User: What chemical problem does this site on the DUF4365 domain-containing protein from Flavobacteriaceae pose for a 65-residue minibinder?

Target: MNLPIRDRNRILESKSLLFFRNNIPENWTTTVPDDDYGVDLIVNIFEGKHPAYDFEIQLKASENSIVCDFEKATLKLSTYNYLVSRLHVIMLVKYCEEEKEGYWILLSSVSKPNQENNTFTVNIPKINKLSTIDWSTVKAYIKEVVDYKLCAGEEFRNRIKQE

Starting binder: NFTEEELDVLKQMEEVLHLMRVAVRNYEENGSSGKREKKFIRFMKAQSEYLSMLIKEFEELRRKR

The two are predicted to dock like this:
């Protein structure tokens, strides 16, 4: 009797999600968004029992790791263009099953791709490990970005009122 | 005058420095403890190593010119 073979990519995807969720603070939550254009997870940051901020994750996974100072993740140009158009901070994460480790980079640190190519490769420094990330600093960074955007919006509205 | 590759590395350096600045401010504002201090130092060491890699990359790009 032939049985369906479970897709190894789906298993790997599930492992990467579990790894990521196990490596964020216990009081933070994740949401899988309905859209499938490039945001794989929304991370909700809590201050006490109150949700305060969020940021978004593009999650990649592989069975094998690369023996060098960088991991690599391939993105479609369309995915990149979508992600950079969002007002949220985007973190790109690459999970490597062989090492049972995730590597991270902020999308703002990623080089602008050549718009003539359909895909491009992001180098993710292997020193940026999820297992040793300082989530308190990530939270502080997200807060700074959000506060800056809120201040810019308020300045714009005040200038319109003064016209 | 900088090439696109050189500007890209400089941008990455700026992002690393921004994260390090945030880390220092966050540590000062939240007070120290043994656990927070260990995390702060480990994070700063990691970013310092990455910054060193970026500086070496920039130096290499300039040498090829």
């Amino acid at each position: 009797m032939n049985l369906p073979i479970r897709d190894r990519n789906r298993i790997l995807e599930s492992k990467s999600l579990l790894f990521f969720r196990n490596n964020i603070p216990e009081n933070w939550t994740t949401t899988v968004p309905d859209d499938d254009y490039g945001v794989d997870l929304i991370v909700n940051i809590f201050e006490g029992k109150h949700p305060a901020y969020d940021f978004e994750i593009q999650l990649k996974a592989s069975e094998n790791s690369i023996v060098c100072d960088f991991e690599k993740a391939t993105l479609k140009l369309s995915t990149y263009n979508y992600l950079v158009s969002r007002l949220h901070v985007i973190m790109l994460v690459k999970y490597c099953e062989e090492e049972k480790e995730g590597y991270w980079i902020l999308l703002s640190s990623v080089s602008k791709p050549n718009q003539e190519n359909n895909t491009f490769t992001v180098n993710i420094p292997k020193i940026n490990k999820l297992s040793t990330i300082d989530w308190s600093t990530v939270k502080a960074y997200i807060k700074e970005v959000v506060d800056y955007k809120l201040c810019a919006g308020e300045e714009f509205r005040n200038r319109i009122k003064q016209e | 005058n900088f090439t696109e590759e050189e500007l890209d590395v400089l941008k990455q350096m700026e992002e690393v420095l921004h994260l390090m600045r945030v880390a220092v401010r966050n540590y000062e504002e939240n007070g120290s403890s043994g656990k927070r201090e260990k995390k702060f130092i480990r994070f700063m060491k990691a970013q310092s190593e990455y910054l060193s890699m970026l500086i070496k990359e920039f130096e290499e790009l300039r040498r090829k010119r």

Advisor: The site spans helices, strands and loops, mixing aromatic and aliphatic side chains with hydroxyls and charges. The binder's two helices must cover nonpolar surface while compensating any polar groups they strip of water. Every structure and binding outcome here comes from computation, not experiment.

User: Binder Arg42, in helix 2, rests against target Thr132. Does the R42F mutant retain, exceed or fall short of the starting design's predicted binding?

Advisor: It retains it. Phe42 finds no lasting partner, while binder Lys39 gains a hydrogen bond to the backbone of target Ile133. The arginine's contact seems dispensable, and the starting design remains the current lead.

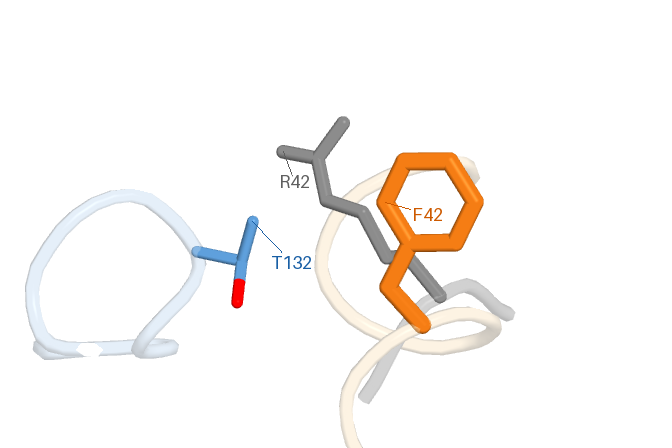
R42F beside target Thr132, with the old side chain gray, the new one orange and target residues blue. Here and below, any dashes link polar atoms that lie close in one sampled model; some don't hold up in repeat predictions, and the text doesn't count them.

User: Binder Glu5, in helix 1, has no persistent contact with the target. Would E5K be a step backward?

Advisor: No, the prediction is more like standing still. Lys5 also stays clear of the target, which probably explains why reversing the charge matters so little. The mutation is not kept.

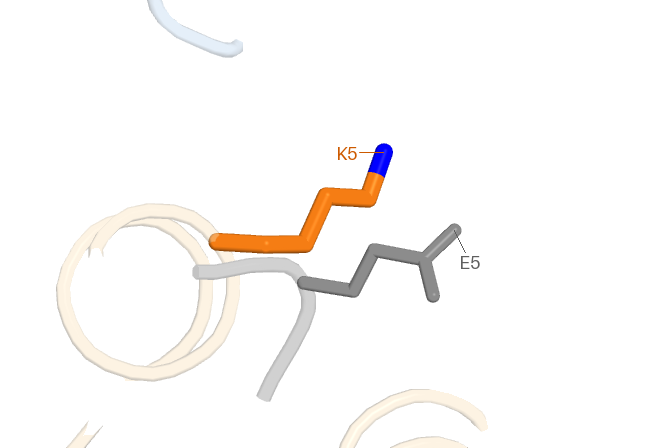
E5K, with no target residue near enough to draw.

User: Binder Leu19, in helix 1, lies against target Trp104, Leu106 and Tyr141. True or false: L19H would favor binding.

Advisor: False; it is predicted to disfavor binding heavily. The mutant has no reliably modelled placement, so its contacts are unknown. A polar imidazole is plausibly a poor substitute for leucine in this hydrophobic patch.

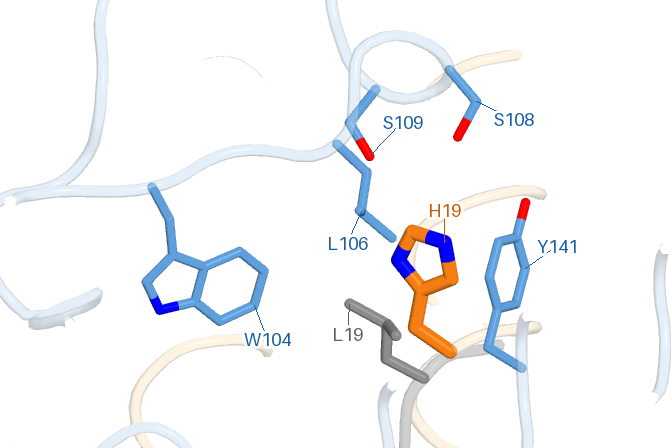
L19H with target Trp104, Leu106, Ser108, Ser109 and Tyr141.

User: Binder Phe40, in helix 2, only grazes target Asp134. Does the F40Y mutant gain or lose affinity?

Advisor: Neither; predicted affinity is conserved. Tyr40 brushes Asp134 just as lightly, so the added hydroxyl apparently has little to offer here. The current lead keeps Phe40.

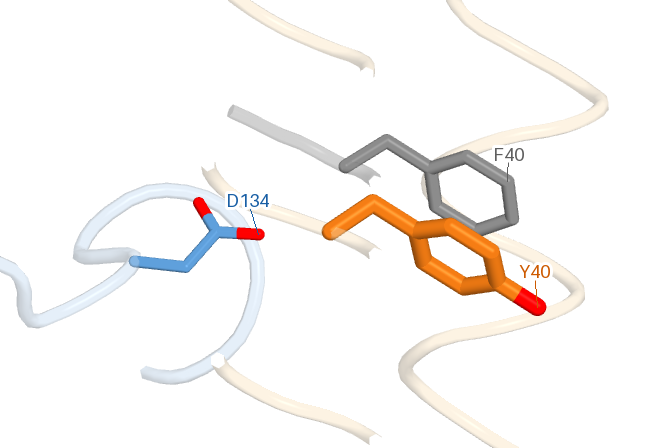
F40Y near target Asp134.

User: Binder Ala23, in helix 1, sits against target Thr137. Is the A23L mutant likely to gain or lose affinity?

Advisor: It is predicted to lose affinity, and the mutation is dropped. The complex is too uncertain to describe, but a space that suits a methyl group may be too tight for leucine.

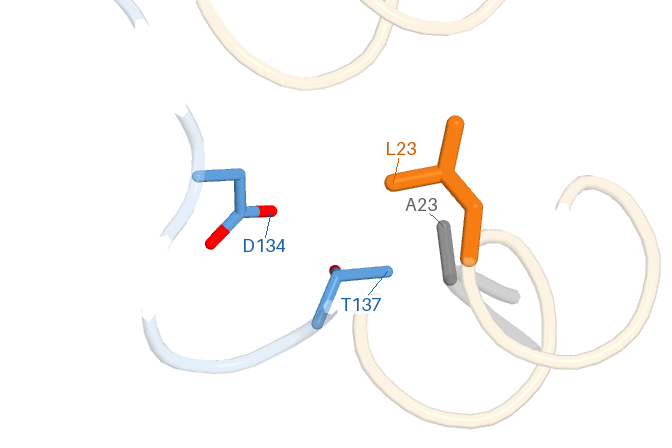
A23L with target Asp134 and Thr137.

User: Binder Met53, in helix 2, contacts target Asp69. Is M53Y likely to be harmful to binding?

Advisor: No, it is predicted to be neutral. Tyr53 leans on target Phe70 instead, perhaps trading one modest contact for another. Met53 stays.

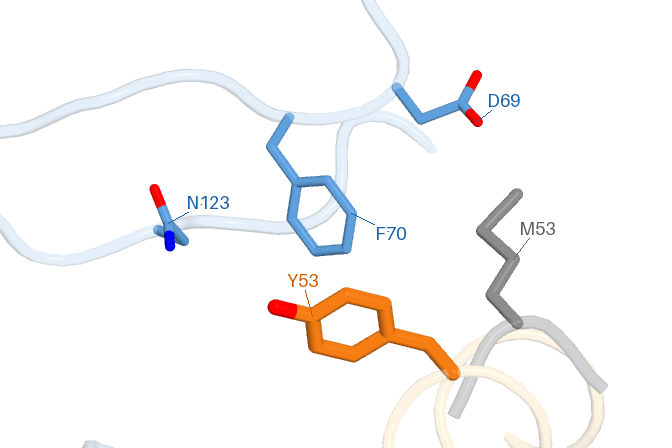
M53Y with target Asp69, Phe70 and Asn123.

User: Binder Tyr50, in helix 2, presses on target Pro125. Does the Y50F mutant retain, exceed or fall short of the current lead's binding?

Advisor: It exceeds it in the prediction and becomes the current lead. Phe50 keeps Pro125 and also reaches target Ile105 and Ser109. Without a hydroxyl that needs water or a hydrogen-bond partner, the ring can probably settle further into this largely nonpolar spot.

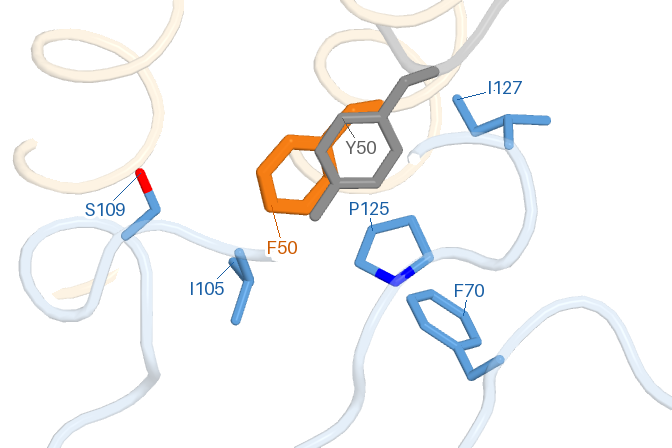
Y50F with target Phe70, Ile105, Ser109, Pro125 and Ile127.

User: Binder Ala46, in helix 2, touches target Ile127. Would A46I be a step backward?

Advisor: Yes, predicted binding worsens, so Ala46 stays. Ile46 still meets Ile127, but binder Asp8, on the other helix, loses its hydrogen bond to the backbone of target Lys112. The branched side chain may nudge the whole binder out of position.

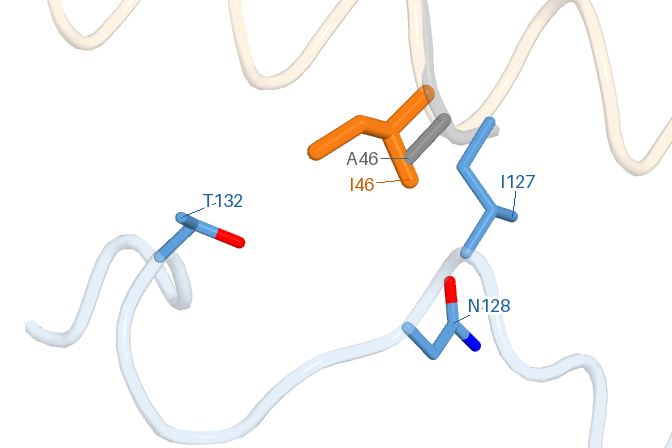
A46I with target Ile127, Asn128 and Thr132.

User: Binder Gln12, in helix 1, lies along target Ser109 and Ser111 and hydrogen-bonds to the latter. True or false: Q12M would favor binding over the current lead.

Advisor: False; it is expected to disfavor binding. Met12 covers the same serines without the hydrogen bond. The bonds from binder Asp8 to the target Lys112 backbone and from binder Glu15 to target Ser108 also vanish, suggesting that the glutamine's amide steadies a wider polar network.

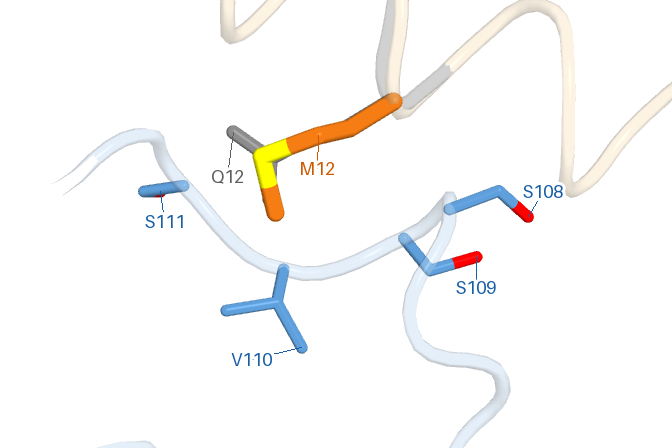
Q12M with target Ser108, Ser109, Val110 and Ser111.

User: Binder Asp8, in helix 1, rests on target Lys112 and hydrogen-bonds to its backbone. Does the D8A mutant gain or lose affinity against the current lead?

Advisor: It loses predicted affinity. Ala8 merely skims target Ser111. Binder Gln12 loses its Ser111 bond and Ser109 contact, and binder Ala46 leaves target Ile127, although binder Glu15 now touches Ser109. Asp8 and Gln12 appear to support each other in holding this loop, and both remain.

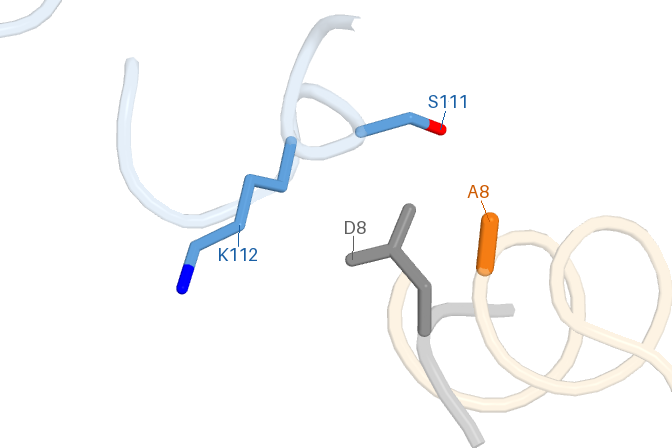
D8A with target Ser111 and Lys112.

User: In helix 1, binder Glu4 just brushes target Lys112, while Leu19 meets target Trp104, Leu106 and Tyr141. Is the E4M+L19I mutant likely to gain or lose affinity?

Advisor: It is predicted to lose affinity, so neither mutation is kept. Met4 has no stable contact, and Ile19 retains only Tyr141. Isoleucine branches closer to the backbone and may fit the patch poorly despite being hydrophobic, though the two mutations' effects cannot be separated.

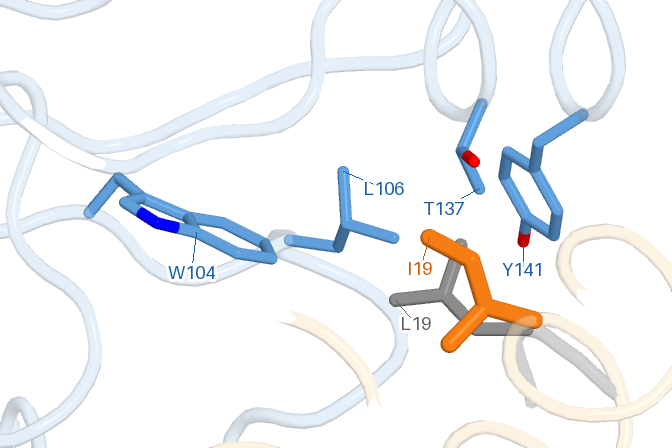
L19I with target Trp104, Leu106, Thr137 and Tyr141.

User: Binder Lys11, in helix 1, hydrogen-bonds to the backbone of target Ser108. Is K11R likely to be harmful?

Advisor: No, it is predicted to be beneficial, and this mutant, which also carries Y50F, becomes the current lead. Arg11 bonds to the backbones of target Ser108 and Val110 and lies against Lys112. Its broad guanidinium can bridge carbonyls, which seems to outweigh having a like charge nearby.

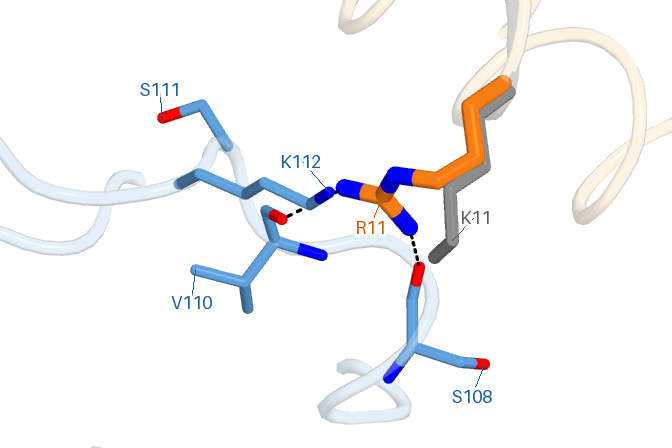
K11R with target Ser108, Val110, Ser111 and Lys112.

User: Binder Leu19 contacts target Trp104, Leu106 and Tyr141, and binder Phe43, in helix 2, contacts Trp104, Asp134 and Thr137. Does L19Q+F43A retain, exceed or fall short of the current lead's binding?

Advisor: It is predicted to fall far short. Gln19 keeps Tyr141 and bonds to target Ser109, while Ala43 has no consistent partner. Elsewhere, binder Asn26 bonds to Thr137 and binder Lys39 meets Asp134, but binder Gln12 leaves target Val110 and binder Gln47 loses its bond to target Asn128. Uncovering the hydrophobic patch around Trp104 is the likely cost, though neither mutation can be blamed alone.

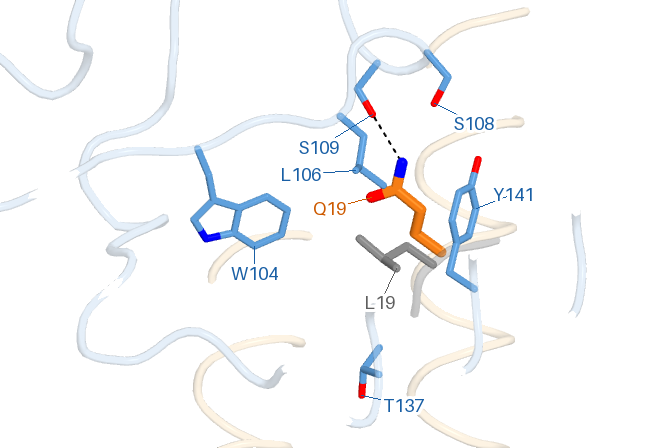
L19Q with target Trp104, Leu106, Ser109 and Tyr141.

User: Binder Arg11 holds the target's Ser108 and Val110 backbones beside Lys112, and binder Val22, in helix 1, sits on target Ala140 and Tyr141. Would R11K+V22T be a step backward?

Advisor: Yes, predicted binding worsens sharply. Lys11 hardly reaches Ser108, and binder Glu15 loses its bond to that serine. Thr22 keeps valine's contacts and adds a hydrogen bond to target Glu144. Reversing K11R presumably explains part of the drop, and a hydroxyl against nonpolar surface may add to it. Arg11 and Val22 stay.

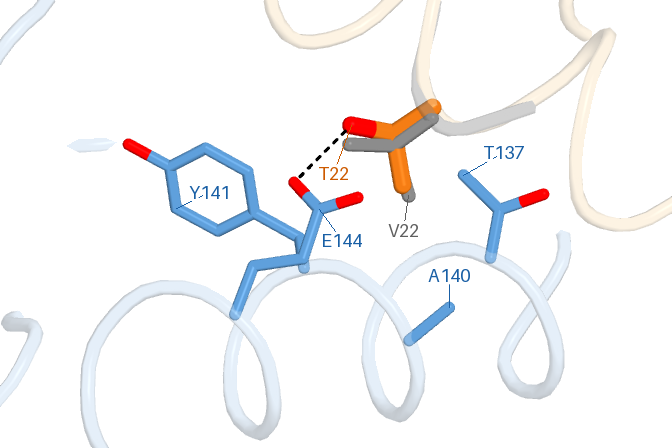
V22T with target Thr137, Ala140, Tyr141 and Glu144.

User: Take the same binder Arg11, bridging the target's Ser108 and Val110 backbones. True or false: R11H would favor binding over the current lead.

Advisor: False; the prediction is for weaker binding. His11 only grazes Ser108, and binder Phe50 loses target Ser109, though binder Asp8 gains a contact with Ser111. Histidine is probably too short to span the carbonyls, so arginine remains preferred over both it and lysine.

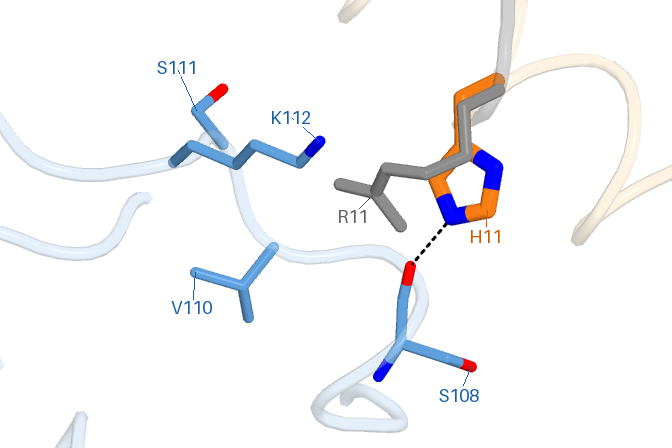
R11H with target Ser108, Val110, Ser111 and Lys112.

User: Binder Glu49, in helix 2, lies against target Ile127. Does the E49K mutant gain or lose affinity?

Advisor: Neither; computed affinity holds. Lys49 leaves Ile127 and only skirts target Asp69, forming no salt bridge. Charge seems unimportant here, and the current lead is unchanged.

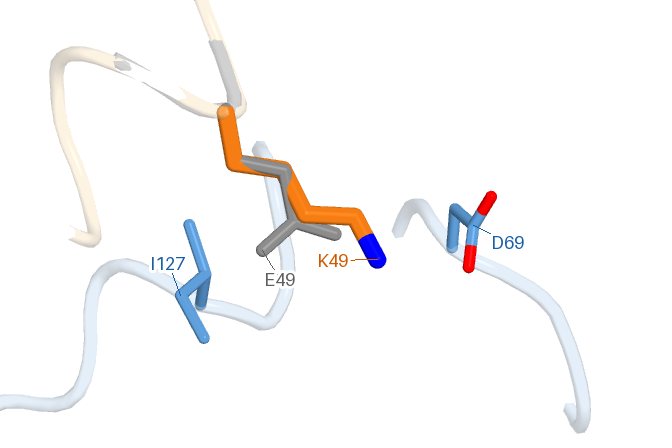
E49K with target Asp69 and Ile127.

User: Binder Glu15, in helix 1, touches and hydrogen-bonds to target Ser108, and binder Arg42 rests on target Thr132. Is the E15F+R42Q mutant likely to gain or lose affinity?

Advisor: It is predicted to gain affinity and becomes the current lead. Phe15 gives up the hydrogen bond but spreads across target Leu106, Ser108, Ser109 and Tyr141, while Gln42 keeps Thr132. Binder Lys39 now bonds to the target's Ser131 and Ile133 backbones and touches Asp134. Binder Gln12 loses target Val110, and binder Leu19 loses target Trp104. The ring plausibly extends the hydrophobic contact, and removing arginine may free Lys39, as R42F also suggests, but neither mutation is tested alone.

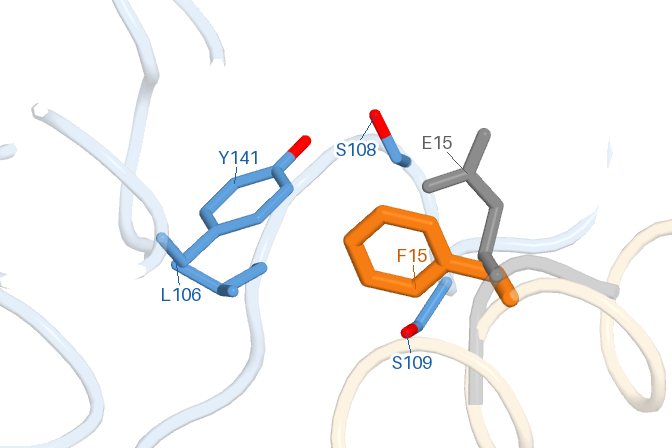
E15F with target Leu106, Ser108, Ser109 and Tyr141.

User: Which design comes out best, and what does this target want from a binder?

Advisor: The best carries K11R+E15F+R42Q+Y50F. It is predicted to bind far better than the starting design, with a confidently modelled interface.

Final binder: NFTEEELDVLRQMEFVLHLMRVAVRNYEENGSSGKREKKFIQFMKAQSEFLSMLIKEFEELRRKR

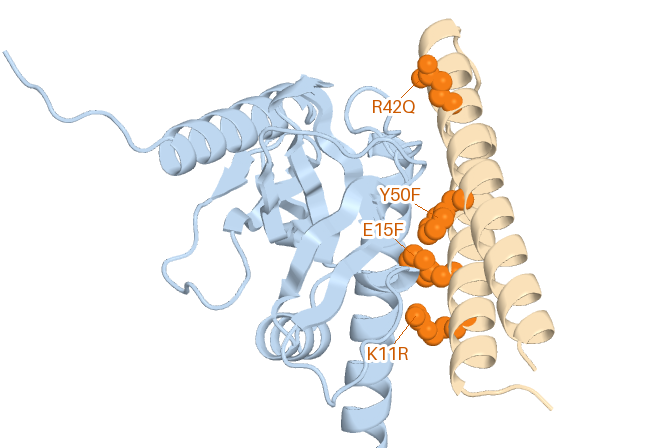
The final complex, with the target pale blue, the binder pale orange and the mutated side chains as orange spheres.

The predictions favor a hydrophobic center, with binder Leu19 and Val22 against target Tyr141 and its neighbors, Phe43 on target Trp104, and Phe50 on target Ile105 and Pro125. Phe15 joins this center, although the evidence for it, as for Val22 and Phe43, comes only from paired mutations.

Along the target stretch from Ser108 to Lys112, they favor hydrogen-bonding side chains with the right reach: binder Asp8, Arg11 and Gln12. Binder His18 and Arg25 pair with target Glu144, and binder Asn26 and Gln47 with target Ser136 and Asn128, but their importance is untested.

Binder positions 5, 40, 42, 49 and 53 tolerate the substitutions tried. The predictions argue against bulk in place of Ala23 or Ala46, polar or beta-branched replacements for Leu19, and the loss of hydrogen bonds at positions 8, 11 and 12.